# Substitutions in a nanobody designed against Elongin-B

The target is Elongin-B: MDVFLMIRRKKLTIFTDAKDTTTVLELKKMIEGILKVPPASQMLFNKDSQLMEDETTLAEYGLTSATAKAQCPAPIGLALRKDNGEFEALDLTPYSSPPDLPDVMKSQETNGQEQMDQH

The starting nanobody, numbered sequentially along its chain, is: QVQLVESGGGSVQAGGSLRLSCAASGNVSSIREVGWFRQAPGKEREGVAALFRKVGYTYYADSVKGRFTVSLDNAKNTVYLQMNSLKPEDTALYYCAAGPIAYLEGILRESRYDYWGQGTQVTVSA

Backbone model:
Amino acid sequence: MDVFLMIRRKKLTIFTDAKDTTTVLELKKMIEGILKVPPASQMLFNKDSQLMEDETTLAEYGLTSATAKAQCPAPIGLALRKDNGEFEALDLTPYSSPPDLPDVMKSQETNGQEQMDQH
Amino acid sequence: QVQLVESGGGSVQAGGSLRLSCAASGNVSSIREVGWFRQAPGKEREGVAALFRKVGYTYYADSVKGRFTVSLDNAKNTVYLQMNSLKPEDTALYYCAAGPIAYLEGILRESRYDYWGQGTQVTVSA
């Protein structure tokens, strides 16, 4: 079943879809294709701030077609490893952002500092 | 069920170093987060450092950042706390603790650690 995700890192937001059977490692590989950061340099965490483990499916974290919809994607936090080998400081502010920002508004606010976090 | 045993405490002069060990036994595969805590005389216990076992993420209290390093030896199921540039205010009973879930908010919240060691004394003289 399709699940729709809002992956957030500081001011960066990535909207993507996956399957509820997708593993966290597979999701990290999709992110690698976008950000060019290997999975070993990524941490993903759910809305409860729980670290998401590589071998676990999205469904096992409660991400389903009922909870992760195209109109209301499920938030997933992302932190990256810095050049010194340590992970960056965690910013959990995206989980307190307004819950229903439509994707279409993203294109109109590219220059306006639209309160979407971009990094 | 997990058992934790700390070792490596002792007395040292200011500026010195000590390495604490936390050996885990029992159902160690269930451990996701290991934390070091300390309690100085007359003070509440405070979190010092944490390590997330699955990804190697480390966190340090501001008072020890840059001086203390936490590391893991998976083959020995042992977590280490390397303490450098020790100060008299680092004098405390140091505890190792382990929890079943790694949470990225509220790191070193004591309620998230199900298993605790007995503690090892560190004394730093001026």

All structures and effects on binding here are computed, reflecting how a model judges the interface, and none is measured.

## Glycine in place of Leu104

This variant is predicted to be a severely compromised binder compared with the starting design, which serves as the first template. In the binder's CDR3 loop, Leu104 rests against target Met43, Phe45 and Leu90, and its backbone hydrogen-bonds to that of target Ser49. The variant has no reliable docked structure, but removing the side chain probably leaves this hydrophobic patch uncovered and loosens the loop.

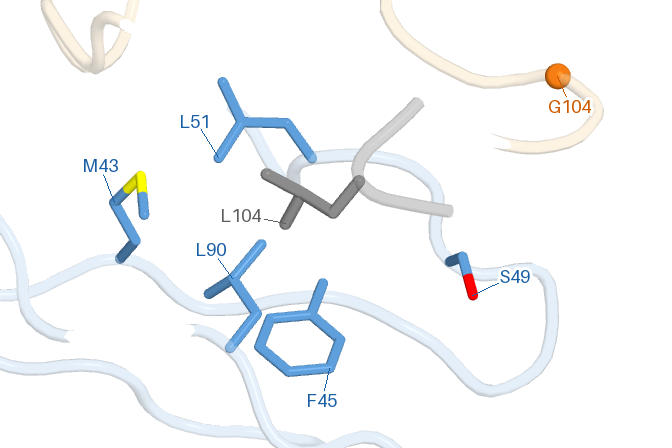
Glycine in place of Leu104, overlaid on the template's pose, with the old side chain gray, the new residue orange, and target Met43, Phe45, Ser49 and Leu90 blue. Each close-up shows one of several predicted models, with close polar atoms joined by dashes; the text follows the consensus of the predictions, so the two can differ.

## Isoleucine in place of Arg32 and Tyr57, asparagine in place of Tyr103, methionine in place of Leu104

Together, these substitutions amount to a large loss for predicted binding. In the template, Arg32 forms a salt bridge with target Glu53, Tyr57 lies against target Met43 and Phe87, and Tyr103 meets target Gln50. Giving up a charge pair and two aromatic rings may be costly, but the variant's placement is uncertain and no single substitution can be blamed.

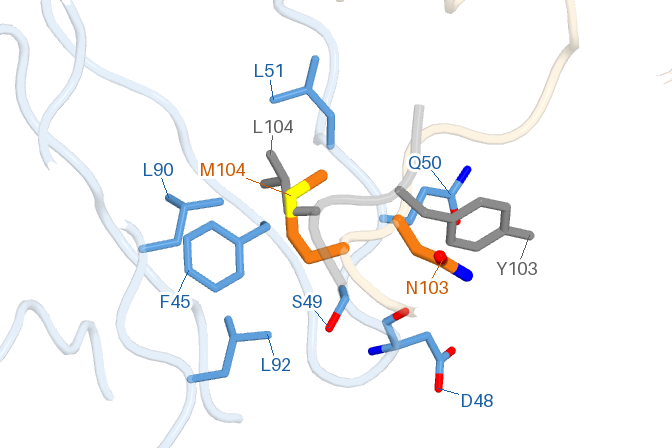
Methionine in place of Leu104 and asparagine in place of Tyr103, overlaid on the template's pose near target Phe45, Gln50 and Leu90.

## Tyrosine in place of Arg32, methionine in place of Phe52, serine in place of Tyr57, histidine in place of Ala102

Relative to the template, this set greatly weakens the modelled association and yields no dependable complex. Binder Phe52 only grazes target Leu51, whereas binder Ala102 sits against it, joined by a hydrogen bond between their backbones. Histidine may crowd that close approach, and serine offers little of the nonpolar surface of Tyr57.

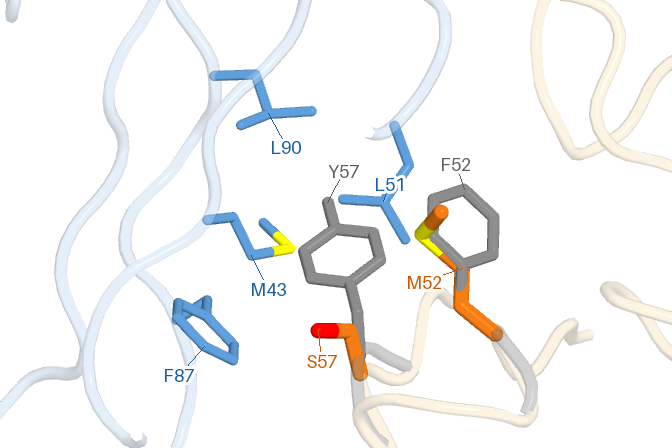
Serine in place of Tyr57 and methionine in place of Phe52, overlaid on the template's pose near target Met43, Leu51 and Phe87.

## Valine in place of Lys54, alanine in place of Val55, leucine in place of Ala102, asparagine in place of Leu104

With these substitutions applied, binding is expected to fall sharply. In the template's CDR2, Lys54 touches target Glu53, and Val55 touches target Met43 and Leu51. The new contacts are unresolved, though a polar asparagine facing the hydrophobic patch is one plausible liability.

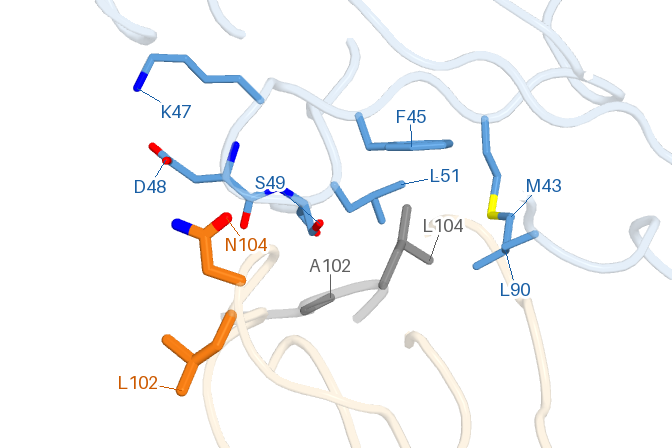
Asparagine in place of Leu104 and leucine in place of Ala102, overlaid on the template's pose near target Phe45, Ser49 and Leu51.

## Asparagine in place of Arg32, valine in place of Tyr57, tyrosine in place of Ile101 and Ala102

This variant is modelled as a much poorer binder, with no settled position on the target. Template residues Ile101 and Ala102 run alongside target Gln50 and Leu51. Two large rings may not fit there, and asparagine cannot keep the salt bridge to target Glu53.

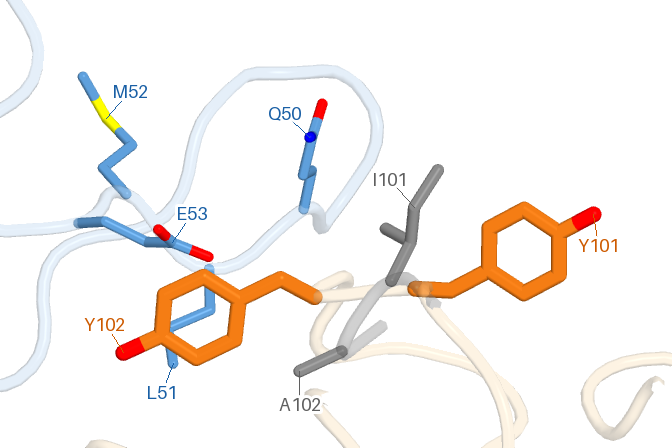
Tyrosine in place of Ile101 and Ala102, overlaid on the template's pose near target Gln50 and Leu51.

## Tryptophan in place of Tyr103

This substitution is a non-event for predicted binding, and the template keeps tyrosine. The larger ring still meets target Gln50 and also reaches target Asp48. Meanwhile, binder Leu104 loses target Met43 and binder Glu105 loses target Leu92, so gains and losses may cancel.

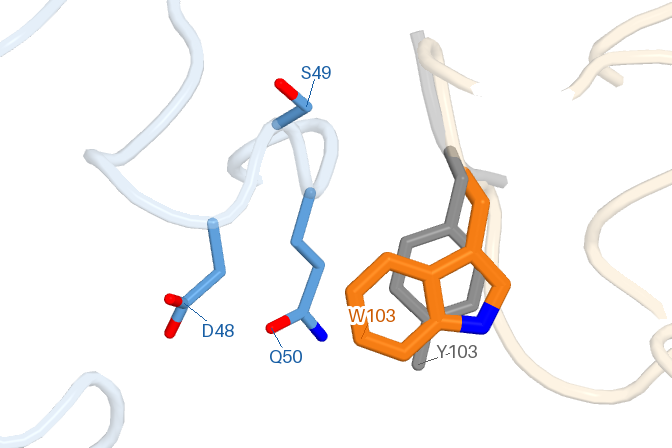
Tryptophan in place of Tyr103, with target Asp48, Ser49 and Gln50.

## Valine in place of Arg32, leucine in place of Phe52, arginine in place of Lys54, asparagine in place of Glu105

Compared with the template, this combination makes the computed association far weaker. It removes the salt bridge from Arg32 to target Glu53 and shortens the side chain that meets target Leu92. Arginine at binder position 54 could in principle supply the missing charge pair, but there is no trustworthy structure to show it.

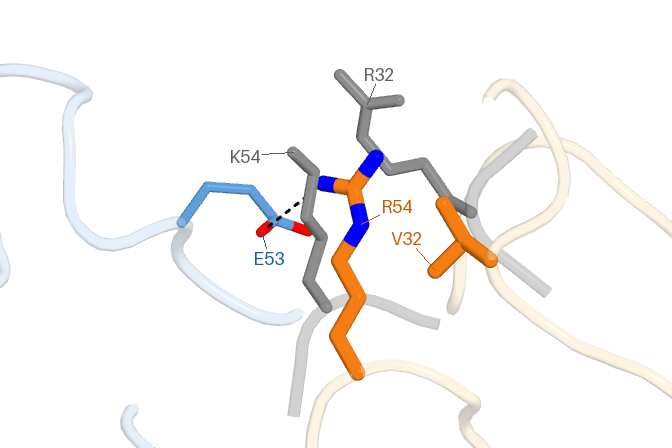
Arginine in place of Lys54 and valine in place of Arg32, with target Glu53.

## Tryptophan in place of Tyr57 and Tyr103, leucine in place of Ala102, methionine in place of Glu105

If these substitutions are made, predicted binding drops steeply, and the docking becomes unreliable. Binder Trp103 is tolerated alone, which points to the other changes or their combination. Extra bulk against target Leu51, or against target Met43 and Phe87, could hold the surfaces apart.

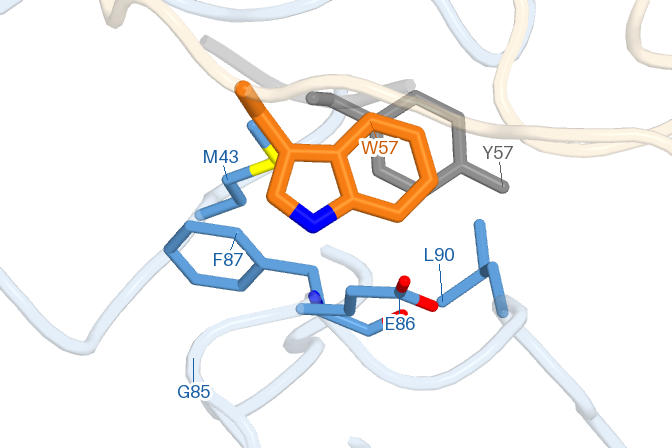
Tryptophan in place of Tyr57, with target Met43, Phe87 and Leu90.

## Arginine in place of Tyr57, proline in place of Ala102

This variant is predicted to behave as a badly impaired binder, and its contacts cannot be assigned. Arginine brings a charge to the nonpolar surface of target Met43 and Phe87. Proline restricts the backbone and lacks an amide hydrogen, so it may disrupt the pairing with target Leu51.

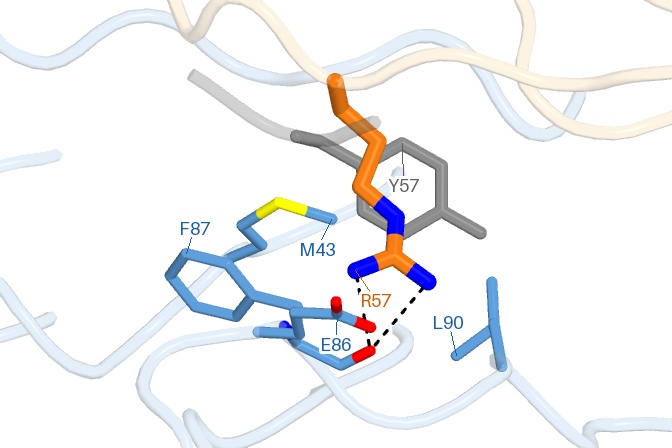
Arginine in place of Tyr57, with target Met43, Glu86 and Phe87.

## Phenylalanine in place of Tyr57, leucine in place of Ile101

The pair counts as a loss for modelled binding, so the starting design remains the template. Both changes are conservative: one removes a hydroxyl from the ring beside target Met43 and Phe87, and the other moves a side-chain branch beside target Gln50. Without a credible docked structure, the loss is unexplained.

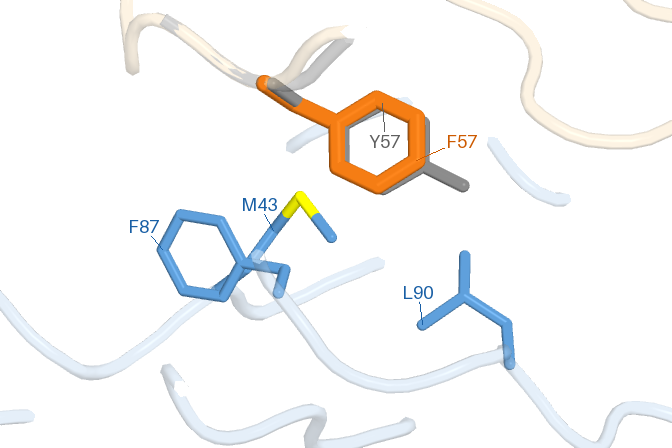
Phenylalanine in place of Tyr57, with target Met43, Phe87 and Leu90.

## Threonine in place of Tyr103

Relative to the template, threonine here greatly strengthens the predicted association, and this variant becomes the new template. Where tyrosine leans on target Gln50, threonine hydrogen-bonds to the backbone of target Ser49.

Elsewhere, binder Phe52 gains contact with target Phe45, and binder Val55 with target Phe87, while binder Leu104 and Glu105 lose target Met43 and Leu92, respectively. The small polar side chain may suit this target loop and let CDR2 settle more fully onto the hydrophobic patch.

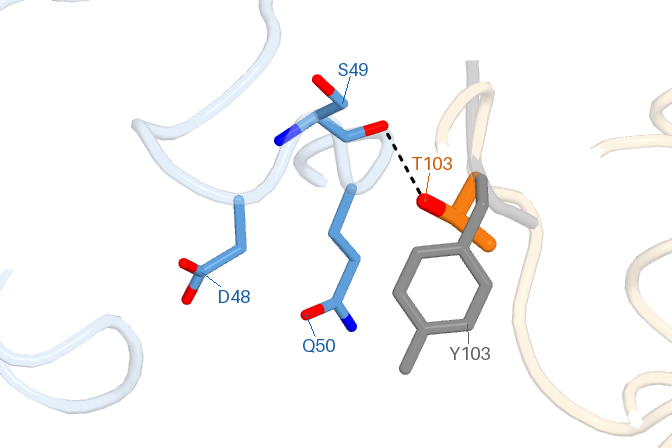
Threonine in place of Tyr103, with target Asp48, Ser49 and Gln50.

## Isoleucine in place of Ala102

With isoleucine at this position, binding is expected to go down sharply. Both the packing and the backbone hydrogen bond with target Leu51 survive, but the neighbours rearrange. Binder Phe52 trades target Phe45 for Leu90, binder Thr103 loses its hydrogen bond, and binder Leu104 presses against target Ser49. The branched side chain seems to disturb the wider fit even while keeping its own contacts.

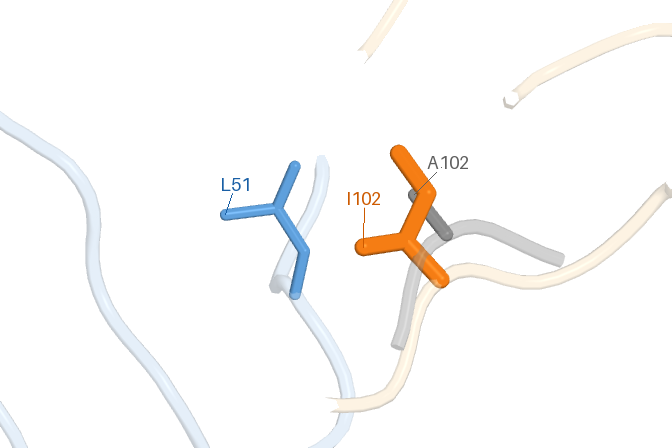
Isoleucine in place of Ala102, with target Leu51.

## Serine in place of Ile101

This variant is modelled as a binder roughly equivalent to the template and is not carried forward. Serine retains little of isoleucine's contact with target Gln50, suggesting that this contact matters little. Binder Val55 loses target Phe87, and binder Thr103 now touches target Ser49 without the hydrogen bond. That bond alone is therefore unlikely to explain threonine's advantage.

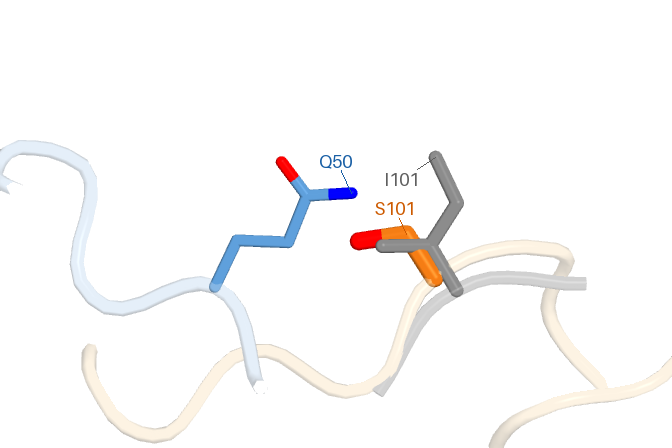
Serine in place of Ile101, with target Gln50.

## Leucine in place of Phe52, threonine in place of Tyr57, arginine in place of Thr103, phenylalanine in place of Leu104

This set is a heavy loss for computed binding and leaves the binder's position in doubt. In the template, Phe52, Tyr57 and Leu104 together cover target Met43, Phe45, Phe87, Leu90 and Leu92. Reshaping all three while returning a large residue to binder position 103 probably spoils that fit.

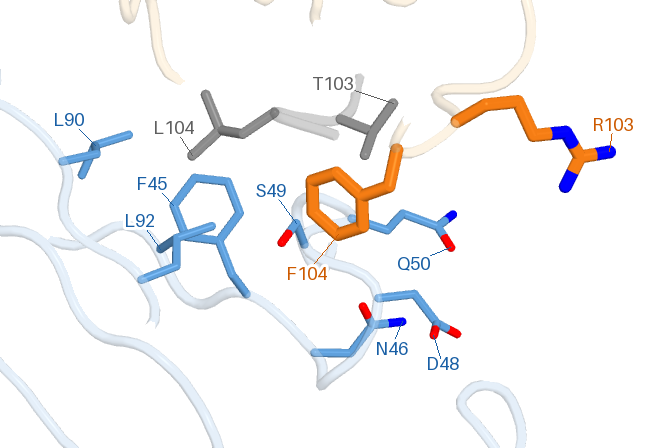
Phenylalanine in place of Leu104 and arginine in place of Thr103, overlaid on the template's pose near target Phe45, Ser49 and Leu90.

## Glycine in place of Phe52, isoleucine in place of Leu104

Against the template, these substitutions greatly weaken the predicted association, and no convincing complex emerges. Both original residues contact target Phe45. Glycine removes one ring outright and isoleucine branches closer to the backbone than leucine, so either could leave that target residue poorly covered.

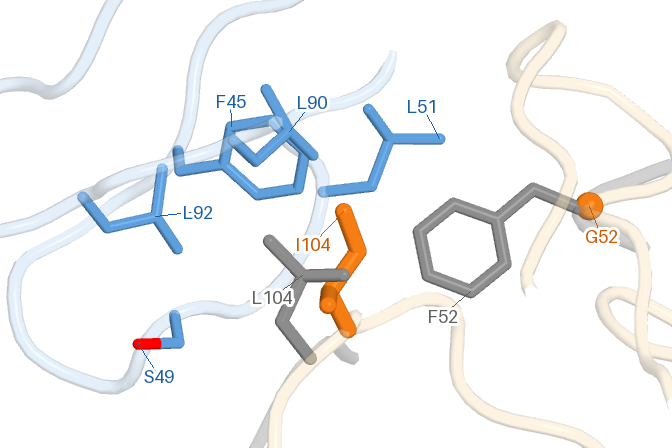
Isoleucine in place of Leu104 and glycine in place of Phe52, overlaid on the template's pose near target Phe45, Leu90 and Leu92.

## Lysine in place of Arg53, phenylalanine in place of Tyr57

When both are applied, predicted binding goes up, and the pair enters the template. Phenylalanine meets target Met43, Phe87 and Leu90 just as tyrosine does, and binder position 53 has no consistent target contact before or after. A ring without a hydroxyl may suit this nonpolar surface, but the contacts do not explain the gain. Phe57 also appears in the earlier unfavorable pair with Leu101, so it cannot take the credit alone.

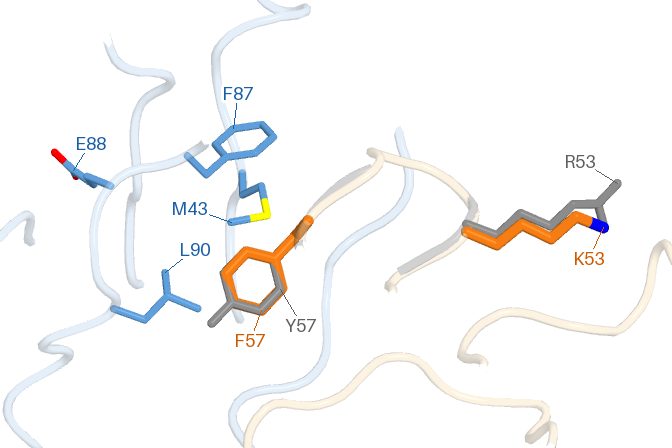
Phenylalanine in place of Tyr57 and lysine in place of Arg53, with target Met43, Phe87 and Leu90.

## Lysine in place of Arg32, serine in place of Lys54, arginine in place of Pro100, methionine in place of Leu104

This variant is predicted to be an improved binder, and all four substitutions are kept. Binder Lys32 touches target Glu53 without the former salt bridge, while Ser54 hydrogen-bonds to that glutamate, which the template's Lys54 only brushes. Binder Val55 gains a backbone hydrogen bond to target Arg81.

Like leucine, the flexible, nonpolar Met104 covers target Phe45, Leu90 and Leu92 and pairs with the backbone of target Ser49. Binder position 100 still makes no persistent contact. The new hydrogen bonds may contribute, but no substitution is isolated.

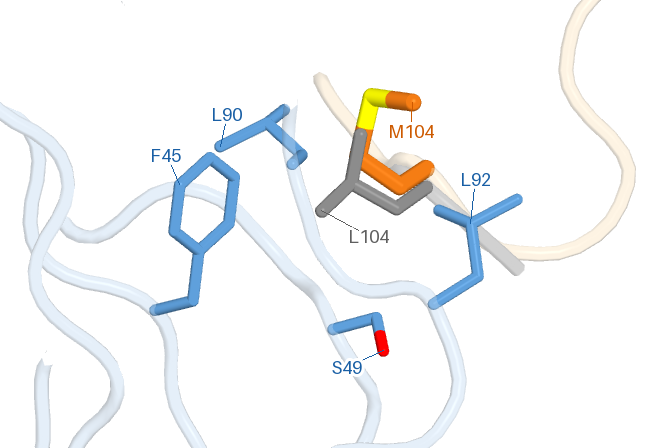
Methionine in place of Leu104, with target Phe45, Ser49, Leu90 and Leu92.

## The resulting design and what Elongin-B favors

The best design overall is: QVQLVESGGGSVQAGGSLRLSCAASGNVSSIKEVGWFRQAPGKEREGVAALFKSVGFTYYADSVKGRFTVSLDNAKNTVYLQMNSLKPEDTALYYCAAGRIATMEGILRESRYDYWGQGTQVTVSA

It carries Lys32, Lys53, Ser54, Phe57, Arg100, Thr103 and Met104. Its interface is confidently modelled, and its predicted binding is far better than that of the starting design.

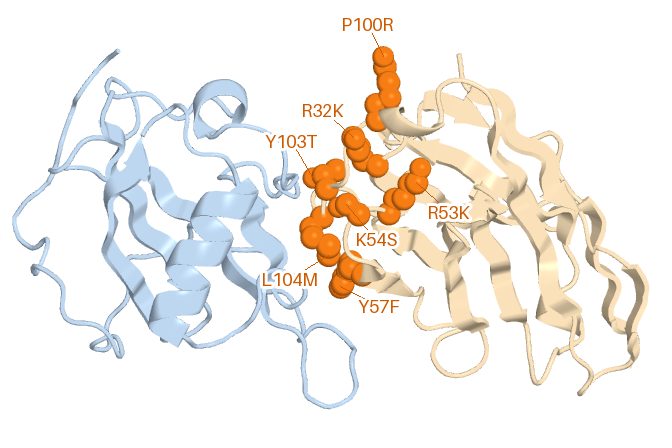
The final complex, with the target pale blue, the binder pale orange and side chains that differ from the start as orange spheres.

The predictions favor hydrophobic cover for target Met43, Phe45, Leu51, Phe87, Leu90 and Leu92. The binder supplies it with phenylalanine at 52 and 57, valine at 55, and methionine or leucine at 104.

In CDR3, they favor backbone pairing from binder positions 102 and 104 to target Leu51 and Ser49, with alanine at 102 and the small, polar threonine at 103, the clearest single gain. Binder position 101 accepts isoleucine or serine. Target Glu53 is served by polar partners at binder positions 32 and 54, and a salt bridge appears optional.

The predictions argue most directly against bulk at binder position 102 and glycine at 104. Replacing Phe52 or putting a non-aromatic residue at 57 also looks best avoided, although that evidence comes only from combined substitutions.